Mutating a nanobody against a DUF2922 protein

The target, a DUF2922 domain-containing protein from Desulfitobacteriaceae: MGLSTRKVARLVFTTAGGGTFTITLPDPREDVQVTEIVAAMESLIASDIYMTAVGALTGIKDAKIVDTTINDLFDPAAG

The starting nanobody, numbered sequentially: QVQLQESGGGSVQAGGSLRLSCVASGSVSGILITDWYRQAPGKQRELVAGINSRGKEFYGDFVKGRFTISRDNAKNTVYLQMDSLKPEDTAVYYCAANQRLSYEYLALYWGHGTQVTVSS

Here is the predicted structure of the unmutated complex.
Amino acid sequence: MGLSTRKVARLVFTTAGGGTFTITLPDPREDVQVTEIVAAMESLIASDIYMTAVGALTGIKDAKIVDTTINDLFDPAAG
Amino acid sequence: QVQLQESGGGSVQAGGSLRLSCVASGSVSGILITDWYRQAPGKQRELVAGINSRGKEFYGDFVKGRFTISRDNAKNTVYLQMDSLKPEDTAVYYCAANQRLSYEYLALYWGHGTQVTVSS
Repeated sequence: MGLSTRKVARLVFTTAGGGTFTITLPDPREDVQVTEIVAAMESLIASDIYMTAVGALTGIKDAKIVDTTINDLFDPAAG
Repeated sequence: QVQLQESGGGSVQAGGSLRLSCVASGSVSGILITDWYRQAPGKQRELVAGINSRGKEFYGDFVKGRFTISRDNAKNTVYLQMDSLKPEDTAVYYCAANQRLSYEYLALYWGHGTQVTVSS
């Protein structure tokens, strides 16, 4: 079995310093909806609790689920 | 890992009140924000209220002063006091928590939800 999968959510924010900041959610729920993720991002901004090296989170730039499948096609141990 | 359990939902007449509770258990260190969301059938999940680890409260625009979020740190419990309830407040209410894992990583946890039904 050479097939593996990995899922993360990438939450990209604008910041007070003008750059971007990305927060990663590992292992999101299989049935997670984009609207739930966007709502969580709005909460992070409204809470004003998260401070980055480039300032406070000010807005949403992007939100996506990154789903990676790796198929290991070669097994050098098979003699 | 954090488990969230909501309670306090039920049926009330318009104009009535309910108090929801969300108890957090497990590895609760590092929770930055606890929120209440709601979702009515066929609708998107929307923010009702949240409270951060420093005690800052914030509310969705539709709340208009009718709901109050509060926290009892000794019990790891966040409350939502809902007053002046209207039929449009009928929804499943979910507790959610954001836990800081590292500088760039967060965990997002959801409870199972509790039904609130408001009759006219």

The site comprised a target strand (Phe21 to Pro26), a helix (Thr35 to Ser47) and the following loop (Asp48 to Thr52). The binder's CDR3 lay along the strand, CDR1 and CDR2 met the helix and loop, and the framework leaned against the helix. All structures and binding changes here were computed, not observed.

The first design was Tyr105→Thr, in CDR3, where the tyrosine rested against target Thr24 and Pro26. Predicted affinity matched the starting binder's, so that remained the running best. Threonine kept only the Pro26 contact, suggesting the large ring contributed little.

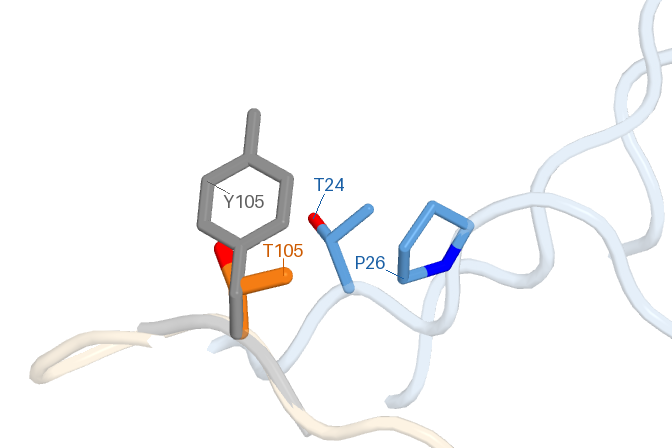
Tyr105→Thr beside target Thr24 and Pro26, with the old side chain gray, the new one orange and target residues blue. Throughout, dashed lines are the polar contacts of just the one model drawn; the text counts only contacts that most of the models share.

Next came Ser53→Phe/Glu104→Asn/Tyr105→Val. Ser53 in CDR2 grazed target Ile49, Glu104 touched Phe21 and shared a backbone hydrogen bond with Thr24, and Tyr105 met Thr24 and Pro26. Per the model, the trio probably boosted affinity, and it became the running best. Phe53 packed against Ile49, Asn104 added a hydrogen bond to the Thr22 backbone, and Val105 preserved the tyrosine's contacts. Either addition could have helped, but neither was isolated.

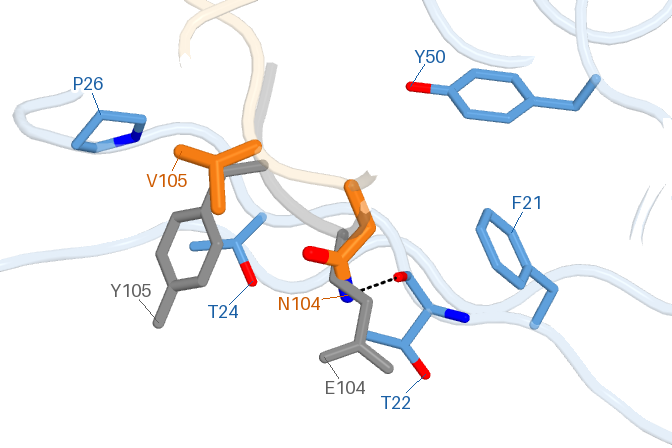
Glu104→Asn/Tyr105→Val with target Phe21, Thr22, Thr24 and Pro26.

Leu32→Lys changed a CDR1 residue lying against target Ile49. The binder with it was predicted to match the running best and was not kept. Lysine still touched Ile49, probably through its hydrocarbon stem, and binder Arg100 gained a hydrogen bond to that residue's backbone.

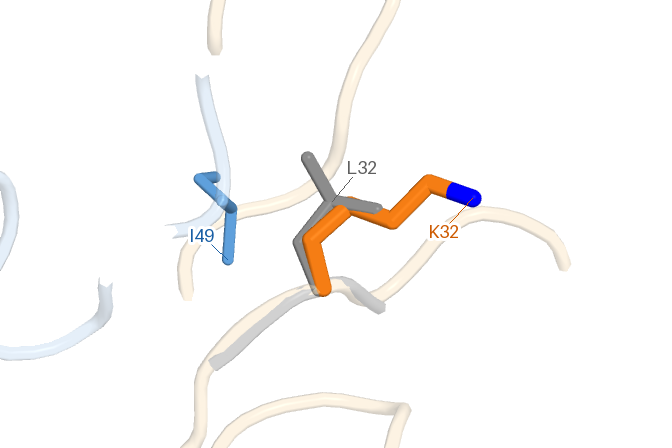
Leu32→Lys beside target Ile49.

In Leu32→Ile/Tyr103→Ile/Leu106→Ile, the old residues touched target Ile49, Phe21 and Tyr50, and Ile23 and Leu44, respectively. The combination seemed not to matter for predicted binding and was set aside. Ile32 stayed on Ile49, Ile103 retained only a backbone hydrogen bond to Tyr50, and Ile106 additionally reached Leu25 and Tyr50. Gains and losses may have cancelled.

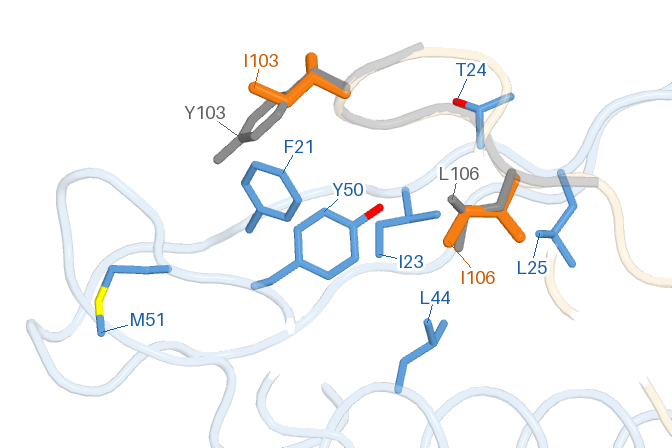
Leu106→Ile/Tyr103→Ile with target Phe21, Ile23, Leu25, Leu44 and Tyr50.

Tyr103→Ile was then made alone, replacing the CDR3 ring that sat against target Phe21 and Tyr50. Relative to the running best, it made the modelled interaction weaker. Isoleucine only brushed those aromatics, and the backbone bond to Tyr50 disappeared. The accompanying mutations in the previous design had perhaps compensated for the missing ring.

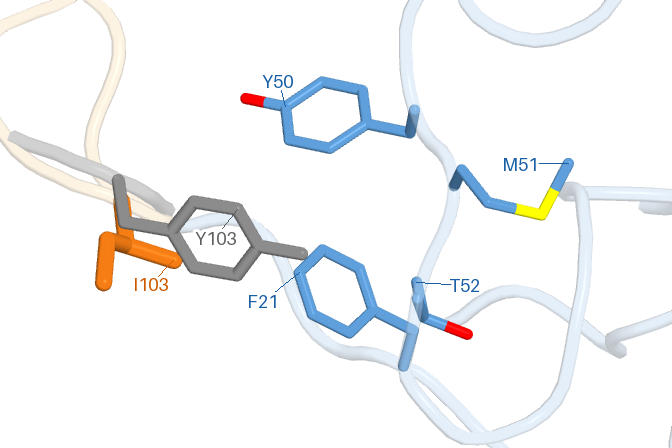
Tyr103→Ile near target Phe21 and Tyr50.

Ile33→Thr altered a CDR1 side chain nestled against target Leu44, Ser47 and Ile49. With this variant, binding was expected to decrease relative to the running best. Threonine made only glancing contact with Ser43, Ser47 and Ile49. Its hydroxyl probably suited this largely hydrophobic patch poorly.

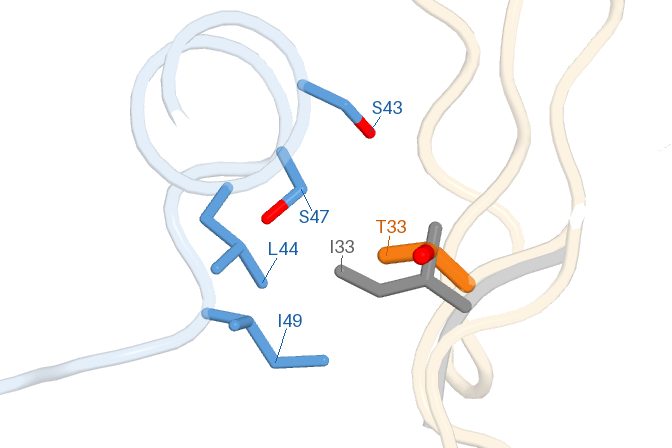
Ile33→Thr among target Ser43, Leu44, Ser47 and Ile49.

Phe58→Leu/Tyr103→Asn/Leu106→Tyr changed CDR2's contact with target Ser43, Ala46 and Ser47, the ring on Phe21 and Tyr50, and the leucine on Ile23 and Leu44. Predicted affinity fell far below the running best. The model could not place this binder reliably, so neither new contacts nor an individual culprit could be identified.

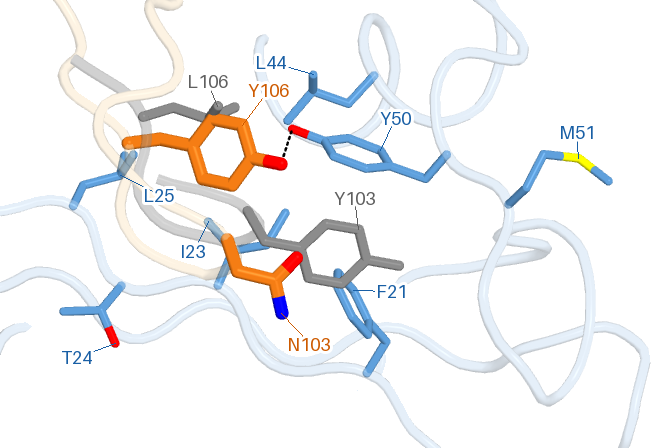
Leu106→Tyr/Tyr103→Asn with target Phe21, Ile23, Leu44 and Tyr50.

Asn104→Pro replaced the residue that touched target Phe21 and hydrogen-bonded to the backbones of Thr22 and Thr24. The model indicated that it probably lowered affinity. Proline kept the Phe21 and Thr24 interactions but lost the Thr22 bond, and neighboring Tyr103 lost its backbone bond to Tyr50. Proline cannot donate a hydrogen bond, and its rigidity may also have distorted CDR3.

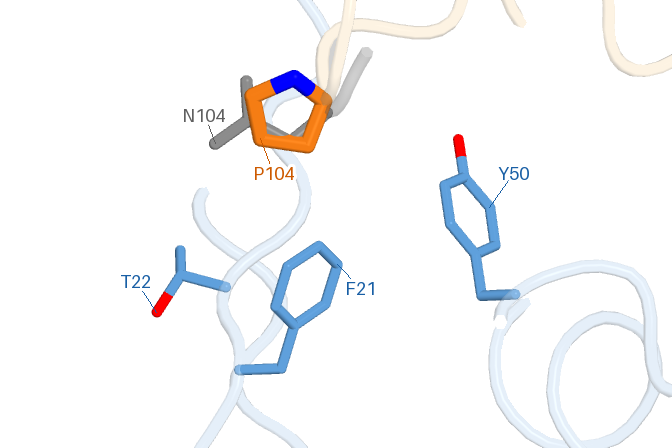
Asn104→Pro near target Phe21, Thr22 and Tyr50.

Tyr103→Phe removed the hydroxyl from the ring contacting target Phe21 and Tyr50. This binder was computed to match the running best, so tyrosine stayed. Phenylalanine preserved both the packing and the backbone bond, implying that the hydroxyl was dispensable.

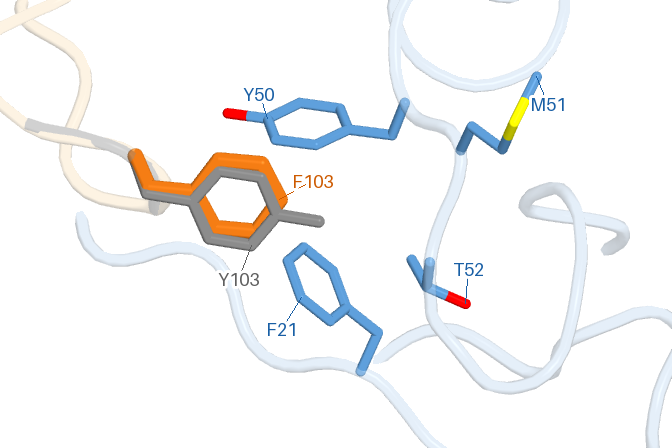
Tyr103→Phe with target Phe21 and Tyr50.

Tyr103→Val put a small, branched side chain in place of that same ring against target Phe21 and Tyr50. It seemed to hurt predicted binding. Valine merely skimmed Tyr50 and lost the backbone bond. Like isoleucine, it was hydrophobic but apparently lacked the reach and flat face of a ring.

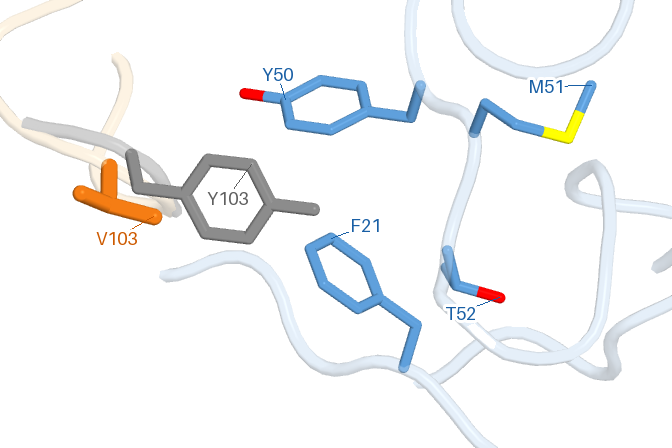
Tyr103→Val near target Phe21 and Tyr50.

Asn98→Phe changed a CDR3 residue with no consistent target contact. Relative to the running best, it made the predicted interaction stronger, and it was carried forward. Phe98 settled against Ala40 and Leu44 on the helix, and binder Tyr37 also reached Ala40, although Leu106 lost Leu44. The ring probably covered hydrophobic surface that asparagine had left underused.

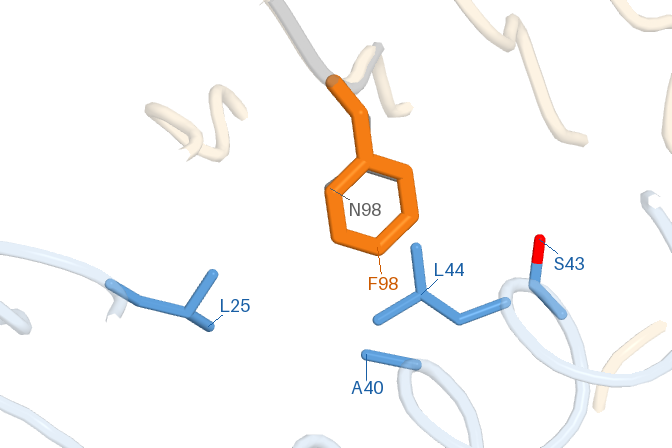
Asn98→Phe facing target Ala40 and Leu44.

Ile33→Val shortened the side chain touching target Leu44, Ser47 and Ile49. Binding was expected to stay level with the new running best, which kept its isoleucine. Valine held Ser47 and Ile49 but lost Leu44, which binder Leu106 picked up again. Valine is close to threonine in shape, so polarity was the likelier problem earlier, though that design also lacked Phe98.

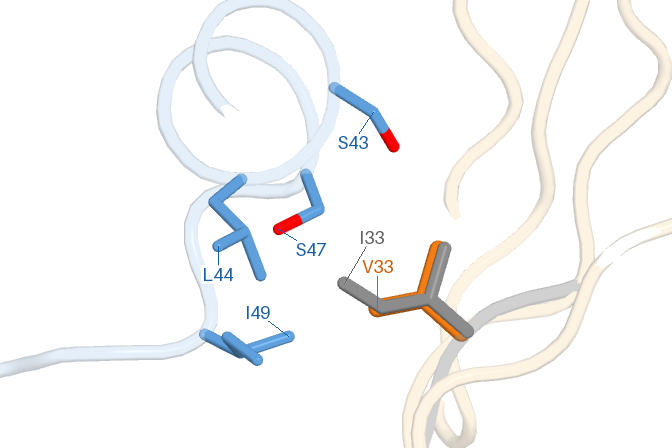
Ile33→Val among target Leu44, Ser47 and Ile49.

Ile33→Val/Phe98→Leu/Tyr103→Phe trimmed the residue on target Leu44, Ser47 and Ile49, the ring on Ala40 and Leu44, and the ring on Phe21 and Tyr50. Predicted affinity decreased relative to the running best. Val33 kept only Ser47 and Leu98 only Leu44, while Phe103 held its contacts. Since the other mutations had been neutral separately, Phe98→Leu was the natural suspect, but a combined effect was also possible.

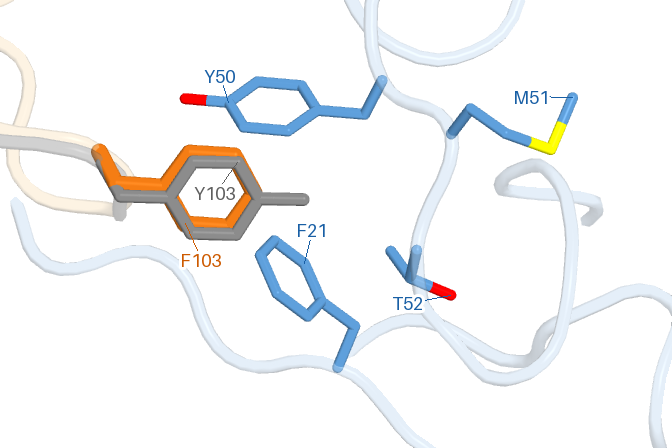
Tyr103→Phe beside target Phe21 and Tyr50.

Leu32→Phe/Phe98→Met/Tyr103→Thr replaced the leucine on target Ile49, the ring on Ala40 and Leu44, and the ring on Phe21 and Tyr50. Per the model, it probably lowered affinity sharply. Phe32 added Tyr50 and Met98 kept the helix contacts, but Thr103 retained only its backbone bond. Losing the ring at 103 plausibly contributed, though the contacts did not explain so large a drop.

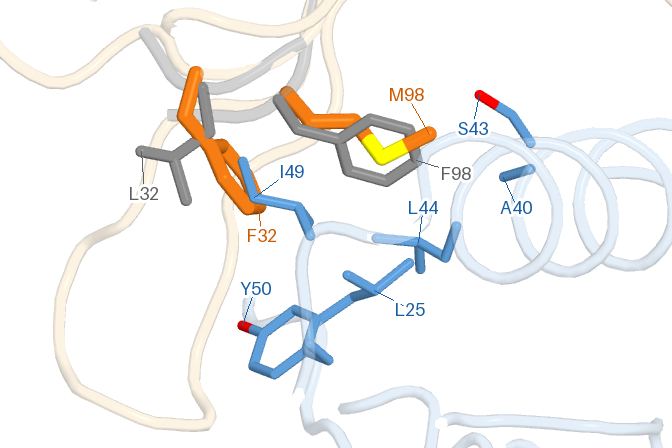
Phe98→Met/Leu32→Phe with target Ala40, Leu44, Ile49 and Tyr50.

In Ile33→Val/Phe53→Tyr/Leu106→Val, Ile33 had touched target Leu44, Ser47 and Ile49, Phe53 had met Ile49, and Leu106 had lain against Ile23. This binder was predicted to underperform the running best. Tyr53 stayed on Ile49 and Val106 added Leu25, but Val33 lost Leu44 and binder Tyr103 stopped packing against Tyr50. Shortening both 33 and 106 may have left the interface underfilled.

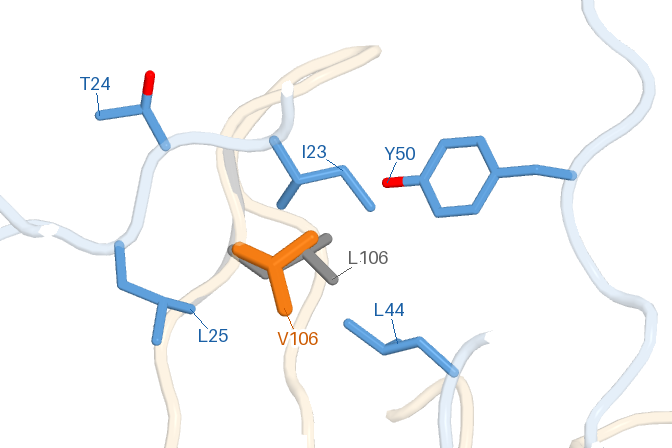
Leu106→Val with target Ile23, Leu25 and Leu44.

Phe58→Ala removed the CDR2 ring lying across target Ser43, Ala46 and Ser47. The mutation seemed to hurt modelled binding. Alanine scarcely reached Ala46, suggesting that these small helix residues offered a shallow surface best covered by a broad side chain.

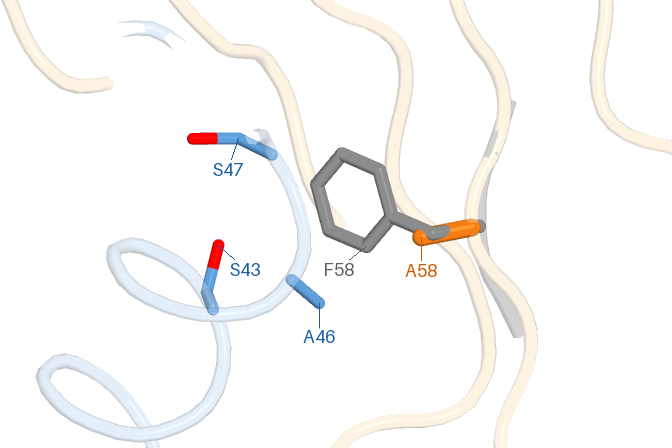
Phe58→Ala opposite target Ser43, Ala46 and Ser47.

The best design overall carried Ser53→Phe/Asn98→Phe/Glu104→Asn/Tyr105→Val. It was predicted to bind far better than the starting nanobody, with a confidently modelled interface.

Its sequence: QVQLQESGGGSVQAGGSLRLSCVASGSVSGILITDWYRQAPGKQRELVAGINFRGKEFYGDFVKGRFTISRDNAKNTVYLQMDSLKPEDTAVYYCAAFQRLSYNVLALYWGHGTQVTVSS

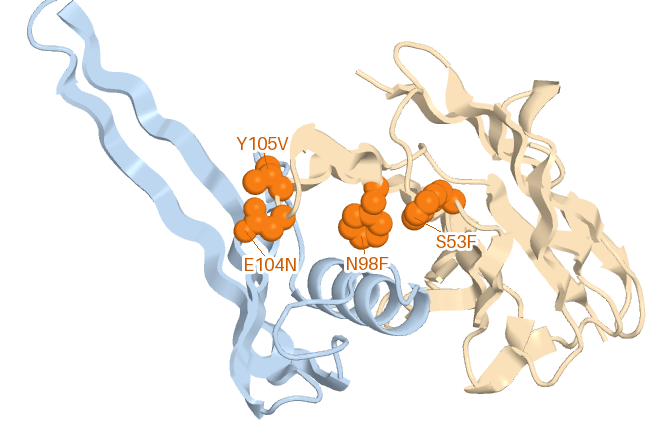
The final complex, with the target pale blue, the binder pale orange and side chains differing from the start as orange spheres.

Overall, the predictions favored aromatic rings at binder position 98 against target Ala40 and Leu44, at 58 across the end of the helix, and at 103 against Phe21 and Tyr50, where tyrosine or phenylalanine served. They favored isoleucine or valine at 33, near Ile49. Along the strand, Asn104 and Leu106 paired with the Thr24 backbone, while Phe53 covered Ile49 in the loop, though the individual worth of those side chains was not established. Positions 32 and 105 appeared more forgiving. The changes to avoid, by these predictions, were a polar residue at 33, proline at 104, alanine at 58, giving up the ring at 103, and shrinking several hydrophobic contacts together.